User: The target is a secreted protein from Micrococcaceae, possibly just one domain of it, and the binder is a 90-residue minibinder.

Target sequence: MRSGPNPLLPLRAAALTAAGLVLLTGCGSSTAQVEAAEDAANPECAPAMLAMPEQISGQDQRQTSSQGTTAYGDPSAAVVRCGVTPPEPTTDLCTRVNGVDWLIRDLESDNQWQATTYGRDPAFEITFDTTVVPSSTALVDLGSAVSTVPQDSECLSVDEVPQT

Starting binder: SEEEYLEELRELLRELLRLIRKKYGEGAQVSIFIDKKGKKITININGNLVVFKNMSDEEIDEKIEKLIEKFPDEELREIFERIKEFLKSN

Here is the predicted structure of the unmutated complex.
């Protein structure tokens, strides 16, 4: 009875599937694809990017594909870009978090916001998923790094008025 | 003294924001942009920008009067008048 089973085919198939699984598990999750900002090569980005926290809201920092950027979480829940064009005064709301002034935009996605520093050159842009990273927590955690770039203008908002 | 000017300007503008919060609640969208020297001030009120830069006393008067008319309140009028006088003296 030798015409029925082919024991060589099962052994060969198992070896190929094991090799294939190893390759697939190794490939896709270590580097976030982020486009560098216009002025990412600004020397003042380097100390700021080195000061970026290792976590935001429990999301671990990960490597990115570009200069002057970092990201948090897999899939990315927060993405930071140093060297965006410093914004002019705008209709976006300004908020101050621990001495850093931010302009906030609700992106057209229901769960994504963008915060851009006001009054710093280079400026920093943060894009984040508010269902994973609360906006106030993100801006608190990034404040020390962003503050390595001096501020030369400011904005005030109604939410910054000190209580008595 | 640039630093004294900026501190007085900030104090006036924070008092304005306090009164707006008091009168219109937490839902009011007001931001104020001050350049480093305090020579350009931009006020965003609910999506409308009012710019104070390189203005004559008459232009300052006109812009402040429009803000007073838009926000008819005695305390707000008082702070707008103080801001007007501050801008005209500097």
């Amino acid at each position: 009875m030798r015409s029925g089973p082919n024991p060589l085919l099962p052994l060969r198939a198992a070896a190929l599937t094991a090799a294939g699984l190893v390759l697939l598990t190794g490939c896709g999750s270590s580097t976030a694809q982020v486009e560098a900002a216009e002025d990412a090569a600004n020397p003042e980005c380097a100390p700021a990017m080195l000061a970026m926290p290792e976590q935001i809201s429990g999301q671990d920092q990960r490597q990115t594909s570009s200069q002057g950027t970092t990201a948090y979480g897999d899939p990315s829940a927060a993405v930071v870009r140093c060297g965006v064009t410093p914004p002019e005064p705008t209709t976006d709301l300004c908020t101050r978090v621990n001495g850093v002034d931010w302009l906030i935009r609700d992106l057209e996605s229901d769960n994504q916001w963008q915060a851009t520093t006001y009054g710093r050159d280079p400026a920093f842009e943060i894009t984040f998923d508010t269902t994973v990273v609360p906006s106030s927590t993100a801006l608190v955690d990034l404040g020390s790094a962003v503050s390595t770039v001096p501020q030369d203008s400011e904005c005030l908002s109604v939410d910054e008025v000190p209580q008595t | 003294s640039e630093e004294e000017y900026l501190e007085e300007l900030r104090e006036l503008l924070r008092e304005l924001l306090r009164l707006i919060r008091k009168k219109y609640g937490e839902g009011a969208q007001v931001s104020i942009f001050i350049d480093k020297k305090g020579k350009k001030i931009t006020i965003n009120i609910n999506g409308n920008l009012v710019v104070f830069k390189n203005m004559s006393d008459e232009e300052i008067d006109e812009k402040i009067e429009k803000l007073i008319e838009k926000f008819p309140d005695e305390e707000l009028r008082e702070i707008f008048e103080r801001i007007k006088e501050f801008l005209k003296s500097n």

Where do they meet?

Reply: The site combines target strands, including Glu154 to Leu156, with loop residues such as Pro89, Thr90, Thr91, Tyr118, Asp152 and Val158. The binder's first strand pairs with the target through backbone hydrogen bonds, and its first helix lies alongside. Every structure and binding outcome here is computed; nothing is measured.

User: Does V30M improve recognition of the target?

Reply: Yes, predicted recognition improves. In the binder's first strand, Val30 only grazes target Ser157, whereas Met30 rests against target Val158 and forms a backbone hydrogen bond with it. Binder Leu13 and Arg14 also reach Val158. The longer strand pairing may outweigh the loss of binder Arg10's salt bridge to target Glu154. This becomes the working design.

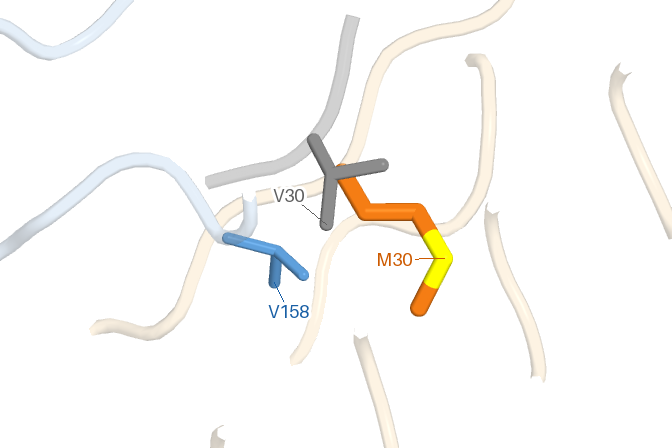
V30M beside target Val158, with the old side chain gray, the new one orange and target residues blue. Each close-up shows one of several predicted models, with close polar atoms joined by dashes; the text follows the consensus of the predictions, so the two can differ.

User: Does L13I/T42M/L49F make it bind better?

Reply: No, predicted binding is far worse. Beforehand, binder Leu13 in the first helix meets target Val158, Thr42 in the second strand meets Pro89, and Leu49 in the third covers Thr90 and Thr91. The mutant cannot be placed reliably. Larger side chains may crowd that target loop, but no single mutation can be blamed.

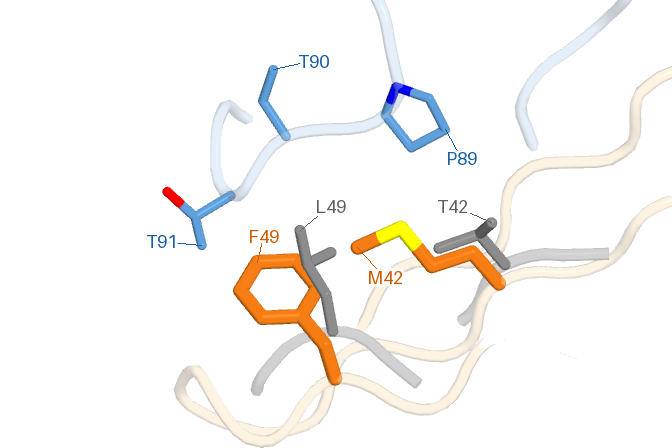
L49F and T42M with target Pro89, Thr90 and Thr91.

User: What does F33Y/K36Q do to target engagement?

Reply: Probably much weaker engagement. Binder Phe33, in the first strand, nestles among target Pro89, Thr90, Leu103, Tyr118 and Cys155, while Lys36 in the following loop bonds to Asp152's backbone and forms a salt bridge with Glu154. No dependable complex emerges for the mutant. A hydroxyl in a largely nonpolar pocket and a lost positive charge could each be costly.

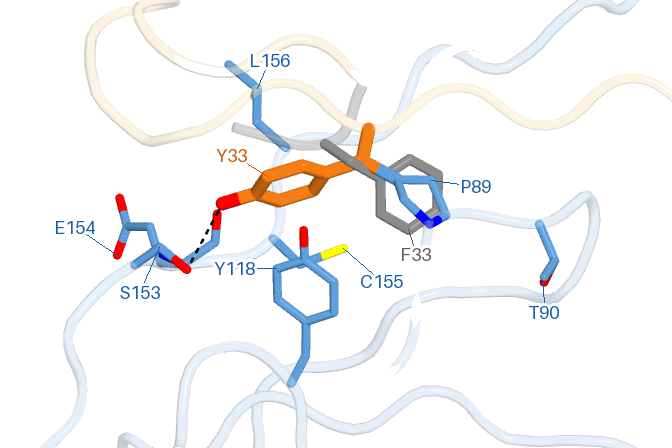
F33Y amid target Pro89, Thr90, Tyr118 and Ser153 to Leu156.

User: Were the binder to carry I34V, how would it fare?

Reply: Likely on par with the working design. At this first-strand position, either side chain touches target Glu154, and the backbone hydrogen bond to it persists. The extra carbon seems dispensable in this setting, but Ile34 stays.

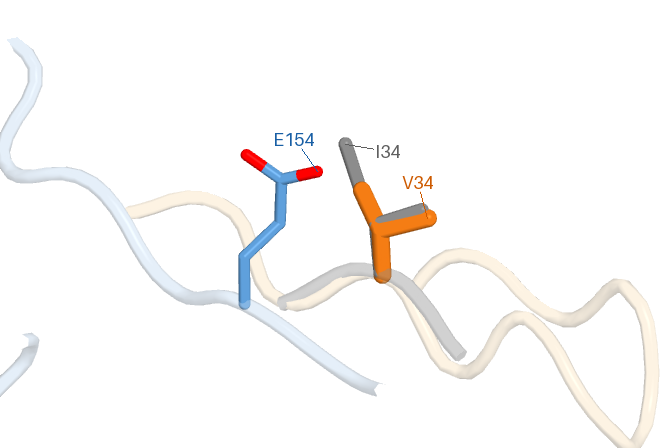
I34V next to target Glu154.

User: Would I32L/K37I/N44Y bind better or worse?

Reply: Far worse, by prediction. Binder Ile32 pairs with target Leu156 and leans on it and Val158, loop residue Lys37 skims Asp152, and second-strand Asn44 touches Thr91. The new contacts are unknown because the mutant's placement is uncertain. Leucine favors strands less than isoleucine does and tyrosine needs more room than asparagine, so either might contribute.

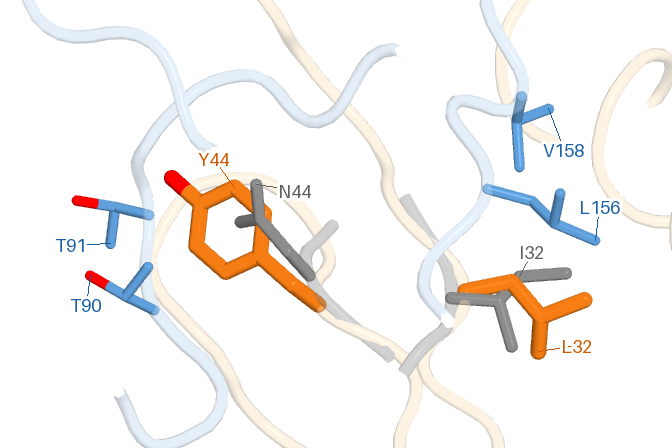
I32L and N44Y with target Thr90, Thr91, Leu156 and Val158.

User: Does R21V confer improved recognition?

Reply: No, recognition is predicted to worsen. Arg21, in the binder's first helix, forms a salt bridge with target Asp159; valine trades that for nonpolar contact with Val158. The binder shifts, and its Leu13 and Arg14 leave Val158. The new contact apparently does not repay these losses, so Arg21 stays.

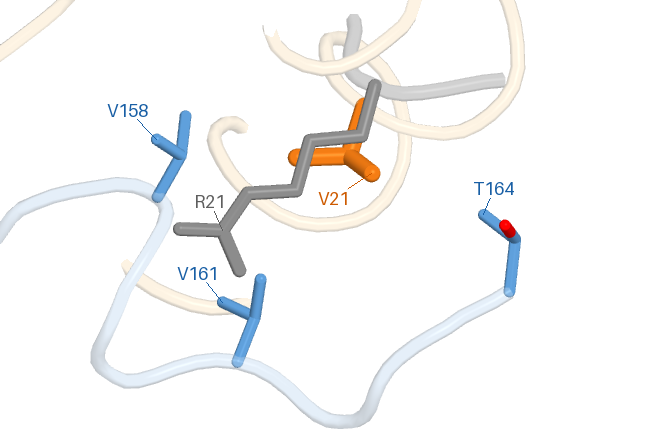
R21V with target Val158, Val161 and Thr164, the old binder overlaid on the new pose.

User: Does binding go up with S31T/N46L?

Reply: Yes, predicted binding goes up. In the binder's first strand, Ser31 brushes target Asp92 and Leu156 to Val158, while Thr31 brushes Thr90 to Asp92 and Leu156. Binder loop position 46 makes no lasting contact either way. The pose moves, restoring binder Arg10's salt bridge to target Glu154 and bringing binder Leu17 against target Leu156. Threonine's preference for strands may help, though neither mutation is isolated. Both enter the working design.

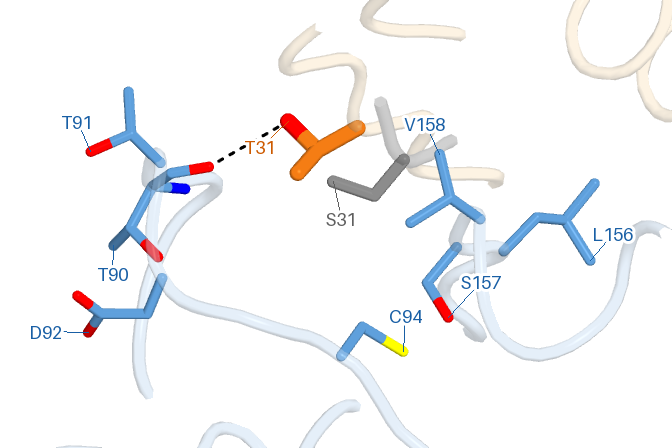
S31T with target Thr90 to Asp92, Cys94 and Leu156 to Val158.

User: What follows from M30Q/K36I?

Reply: Probably much weaker engagement. In the current pose, binder Met30 has no stable target contact, and neither does Gln30. Binder Lys36 forms a salt bridge with target Asp152 and a hydrogen bond to Ser153; isoleucine loses both, though it keeps the backbone pairing with Asp152. Binder Asp35 also loses its hydrogen bond to target Tyr118. Disrupting this polar cluster is a plausible cause, but M30Q may share the blame.

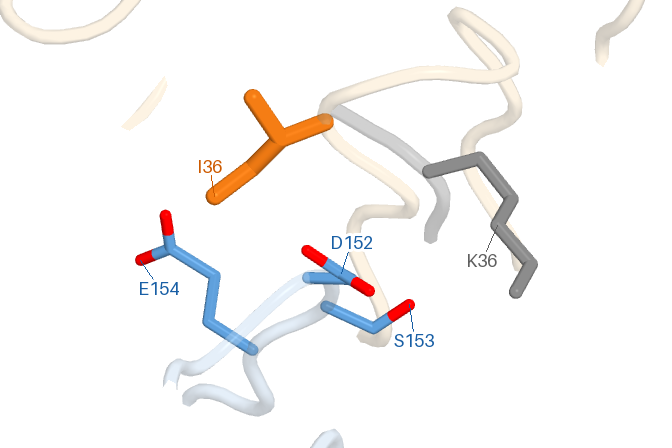
K36I beside target Asp152, Ser153 and Glu154.

User: How would a design with E26K/F33Y/I34V compare?

Reply: Likely far worse than the working design. Binder loop position 26 stays clear of the target. Binder Tyr33 gains a hydrogen bond to target Thr90's backbone but loses phenylalanine's contact with Leu103, and Val34 keeps only its backbone bond to target Glu154. The binder shifts, pulling its Leu17 off target Leu156. The new hydrogen bond may be poor compensation for looser nonpolar packing.

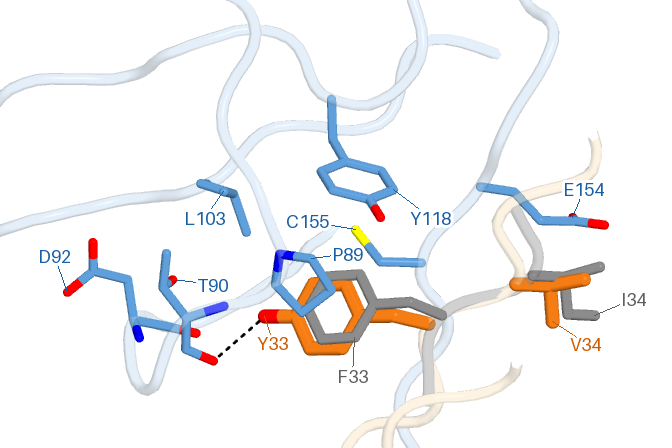
F33Y and I34V with target Pro89, Thr90, Asp92, Leu103, Tyr118, Glu154 and Cys155.

User: Is I34V alone better or worse on the current working design?

Reply: Worse, in the prediction. Binder Val34 keeps isoleucine's contacts with target Glu154, but the pose changes: the first helix gains contact with target Val158 while losing the Arg10 salt bridge and Leu17's hold on target Leu156. A previously neutral mutation now costs something, perhaps through helix placement. Ile34 remains.

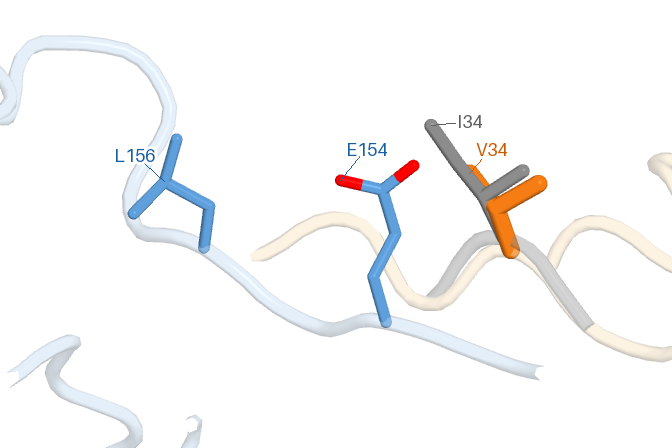
I34V near target Glu154 and Leu156.

User: Does K66E improve recognition?

Reply: No, predicted recognition is essentially unaffected. Position 66 lies in the binder's second helix, and neither residue engages the target. The pose shifts and binder Arg10 again loses its salt bridge, this time without a penalty, so that bridge alone cannot explain the outcomes. The mutation is not kept.

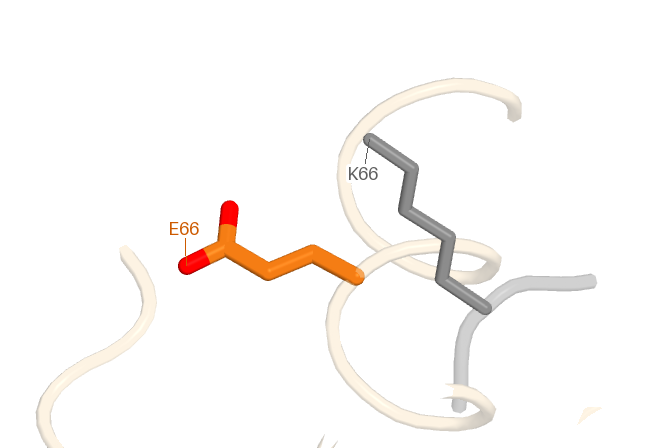
K66E, with no target residue near enough to be drawn.

User: Does R10S/R14Q/K37E make the binder bind better?

Reply: No, it is expected to bind worse. In the binder's first helix, Ser10 gives up arginine's salt bridge to target Glu154 and merely grazes Val161, while Gln14 meets Val158 instead of Leu156. Binder Glu37 loses lysine's backbone bond to target Asp152. The pose moves, and binder Asp35's bond to target Tyr118 breaks. Together the mutations remove positive charge near an acidic stretch of the target, which may explain the decline.

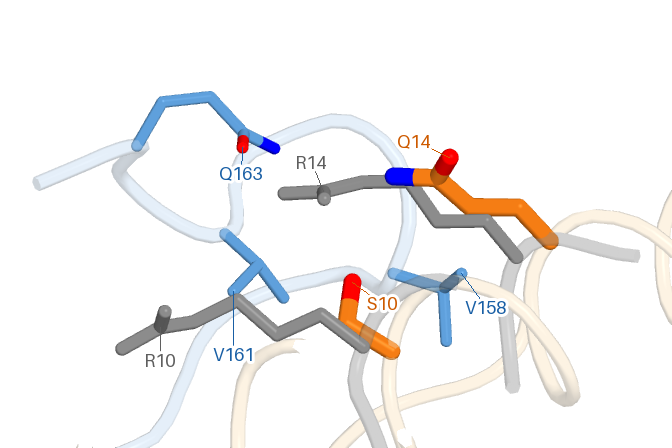
R14Q and R10S with target Val158, Val161 and Gln163, the old binder overlaid on the new pose.

User: What is the consequence of M30V for engagement?

Reply: Probably much weaker engagement. Neither methionine nor valine at binder position 30 holds a target contact here, so direct contacts do not explain it. Farther along, binder Asp35 loses target Tyr118 and Ser153, and binder Lys36 loses its hydrogen bond to Ser153, suggesting an indirect effect. Met30 stays.

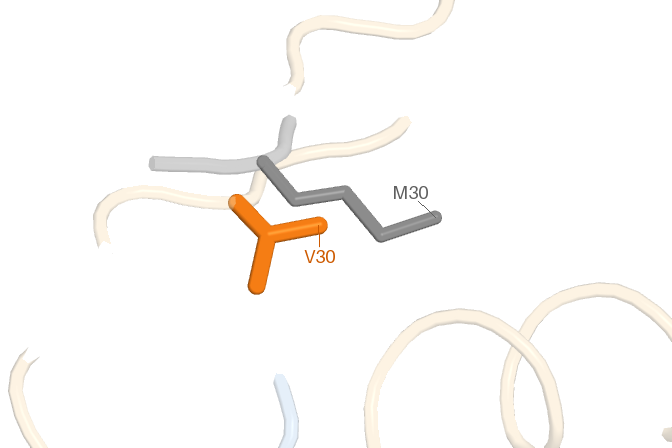
M30V, with no target residue close enough to show.

User: How would the binder fare with I32T/F33Y?

Reply: Likely far worse than the working design. Binder Ile32 lies against target Leu156 and Phe33 fills the pocket by target Leu103 and Tyr118, but the mutant has no trustworthy docked position. Both mutations add a hydroxyl where contacts are mostly nonpolar, which may be unwelcome.

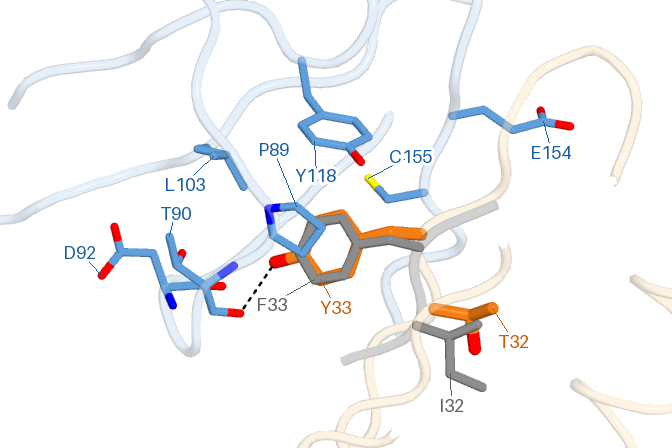
F33Y and I32T with target Pro89, Thr90, Asp92, Leu103, Tyr118, Glu154 and Cys155.

User: Would M30V/I34V/K66E bind better or worse?

Reply: Better, according to the prediction. Binder Val30 lightly touches target Leu156 and Ser157, where methionine had no hold. Binder Val34 keeps its backbone bond to target Glu154 while its side-chain contact moves to Leu156, and Glu66 remains off the interface. Individually, on this same working design, these mutations come out far worse, worse and neutral, respectively. The gain therefore seems to depend on combining them, and the contacts do not fully explain it. All three are carried forward.

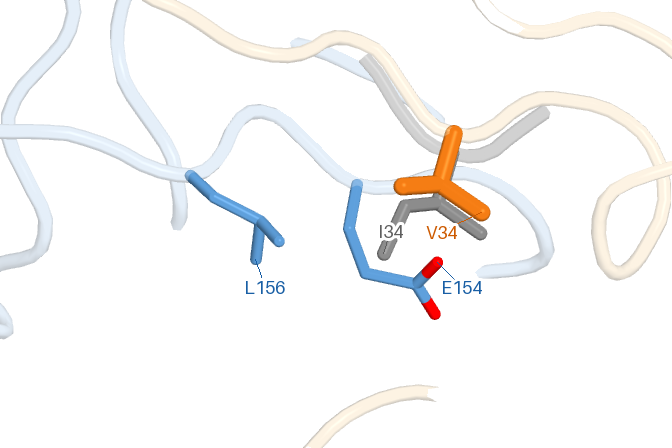
I34V with target Glu154 and Leu156.

User: Does I32V/V34A confer improved recognition?

Reply: No, predicted recognition worsens greatly. Both binder positions keep their backbone bonds, to target Leu156 and Glu154, but Ala34 loses valine's contact with Leu156. Binder Thr31 also leaves target Cys94, and Asp35 leaves Tyr118. Smaller side chains may support the strand too little, even with its pairing intact.

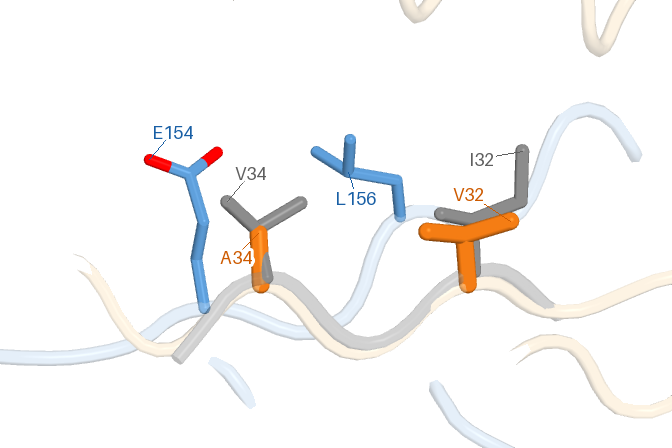
I32V and V34A beside target Glu154 and Leu156.

User: Does Q29N/I32F/L49V make it bind better?

Reply: No, modelled binding is far worse. Binder loop position 29 only skims the target around Leu93, before and after. Binder Phe32 keeps the backbone bond and adds side-chain contact with target Leu156, but Val49 loses leucine's hold on target Thr90 and Thr91. Binder Phe33 also loses Thr90, and Asp35 loses Tyr118. Uncovering that loop may matter, though the mutations cannot be separated.

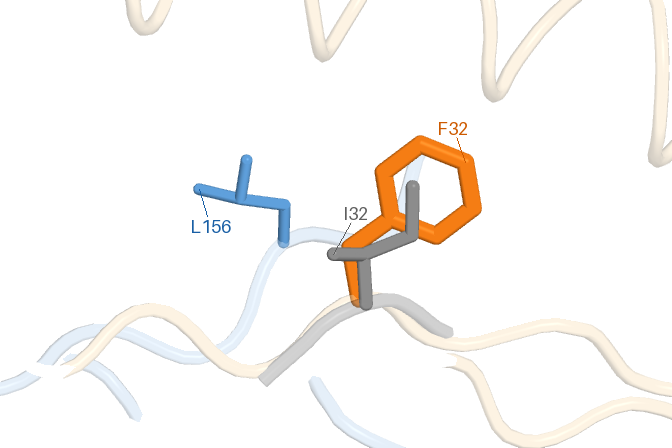
I32F against target Leu156.

User: Which design is best overall?

Reply: The one reached with M30V/I34V/K66E, which has a confidently modelled interface and is predicted to bind far better than the start. With position 30 back to valine, its net mutations are S31T/I34V/N46L/K66E.

Final binder: SEEEYLEELRELLRELLRLIRKKYGEGAQVTIFVDKKGKKITINILGNLVVFKNMSDEEIDEKIEELIEKFPDEELREIFERIKEFLKSN

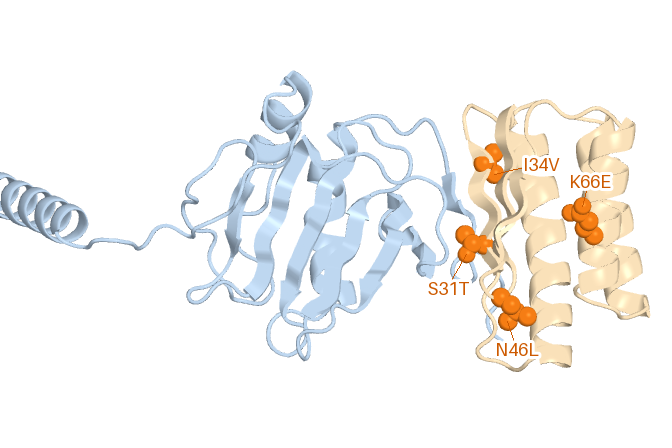
The whole final complex, with the target pale blue, the binder pale orange and side chains that differ from the start as orange spheres.

User: What does this target want from a binder?

Reply: The predictions favor a strand whose positions 32 and 34 pair with the backbone of target Leu156 and Glu154. They favor isoleucine at 32 and a branched nonpolar side chain at 34, with the better choices at 30 and 34 depending on each other and the surrounding sequence. Binder Phe33 suits the pocket of target Pro89, Leu103, Tyr118 and Cys155, and Thr31 sits against Cys94.

Beside that strand, the favored design has first-helix leucines covering target Leu156 to Val158, and Thr42, Asn44 and Leu49 over target Pro89 to Thr91. Binder Asp35 and Lys36 supply polar contacts to target Tyr118 and Ser153, and the Tyr118 bond often disappears in designs predicted to be weaker.

The predictions argue against tyrosine at 33, replacing Ile32 or Leu49, alanine at 34, and stripping positive charge from the first helix or the Lys36 loop. Most of those warnings come from combined mutations, so they are less certain for any one position.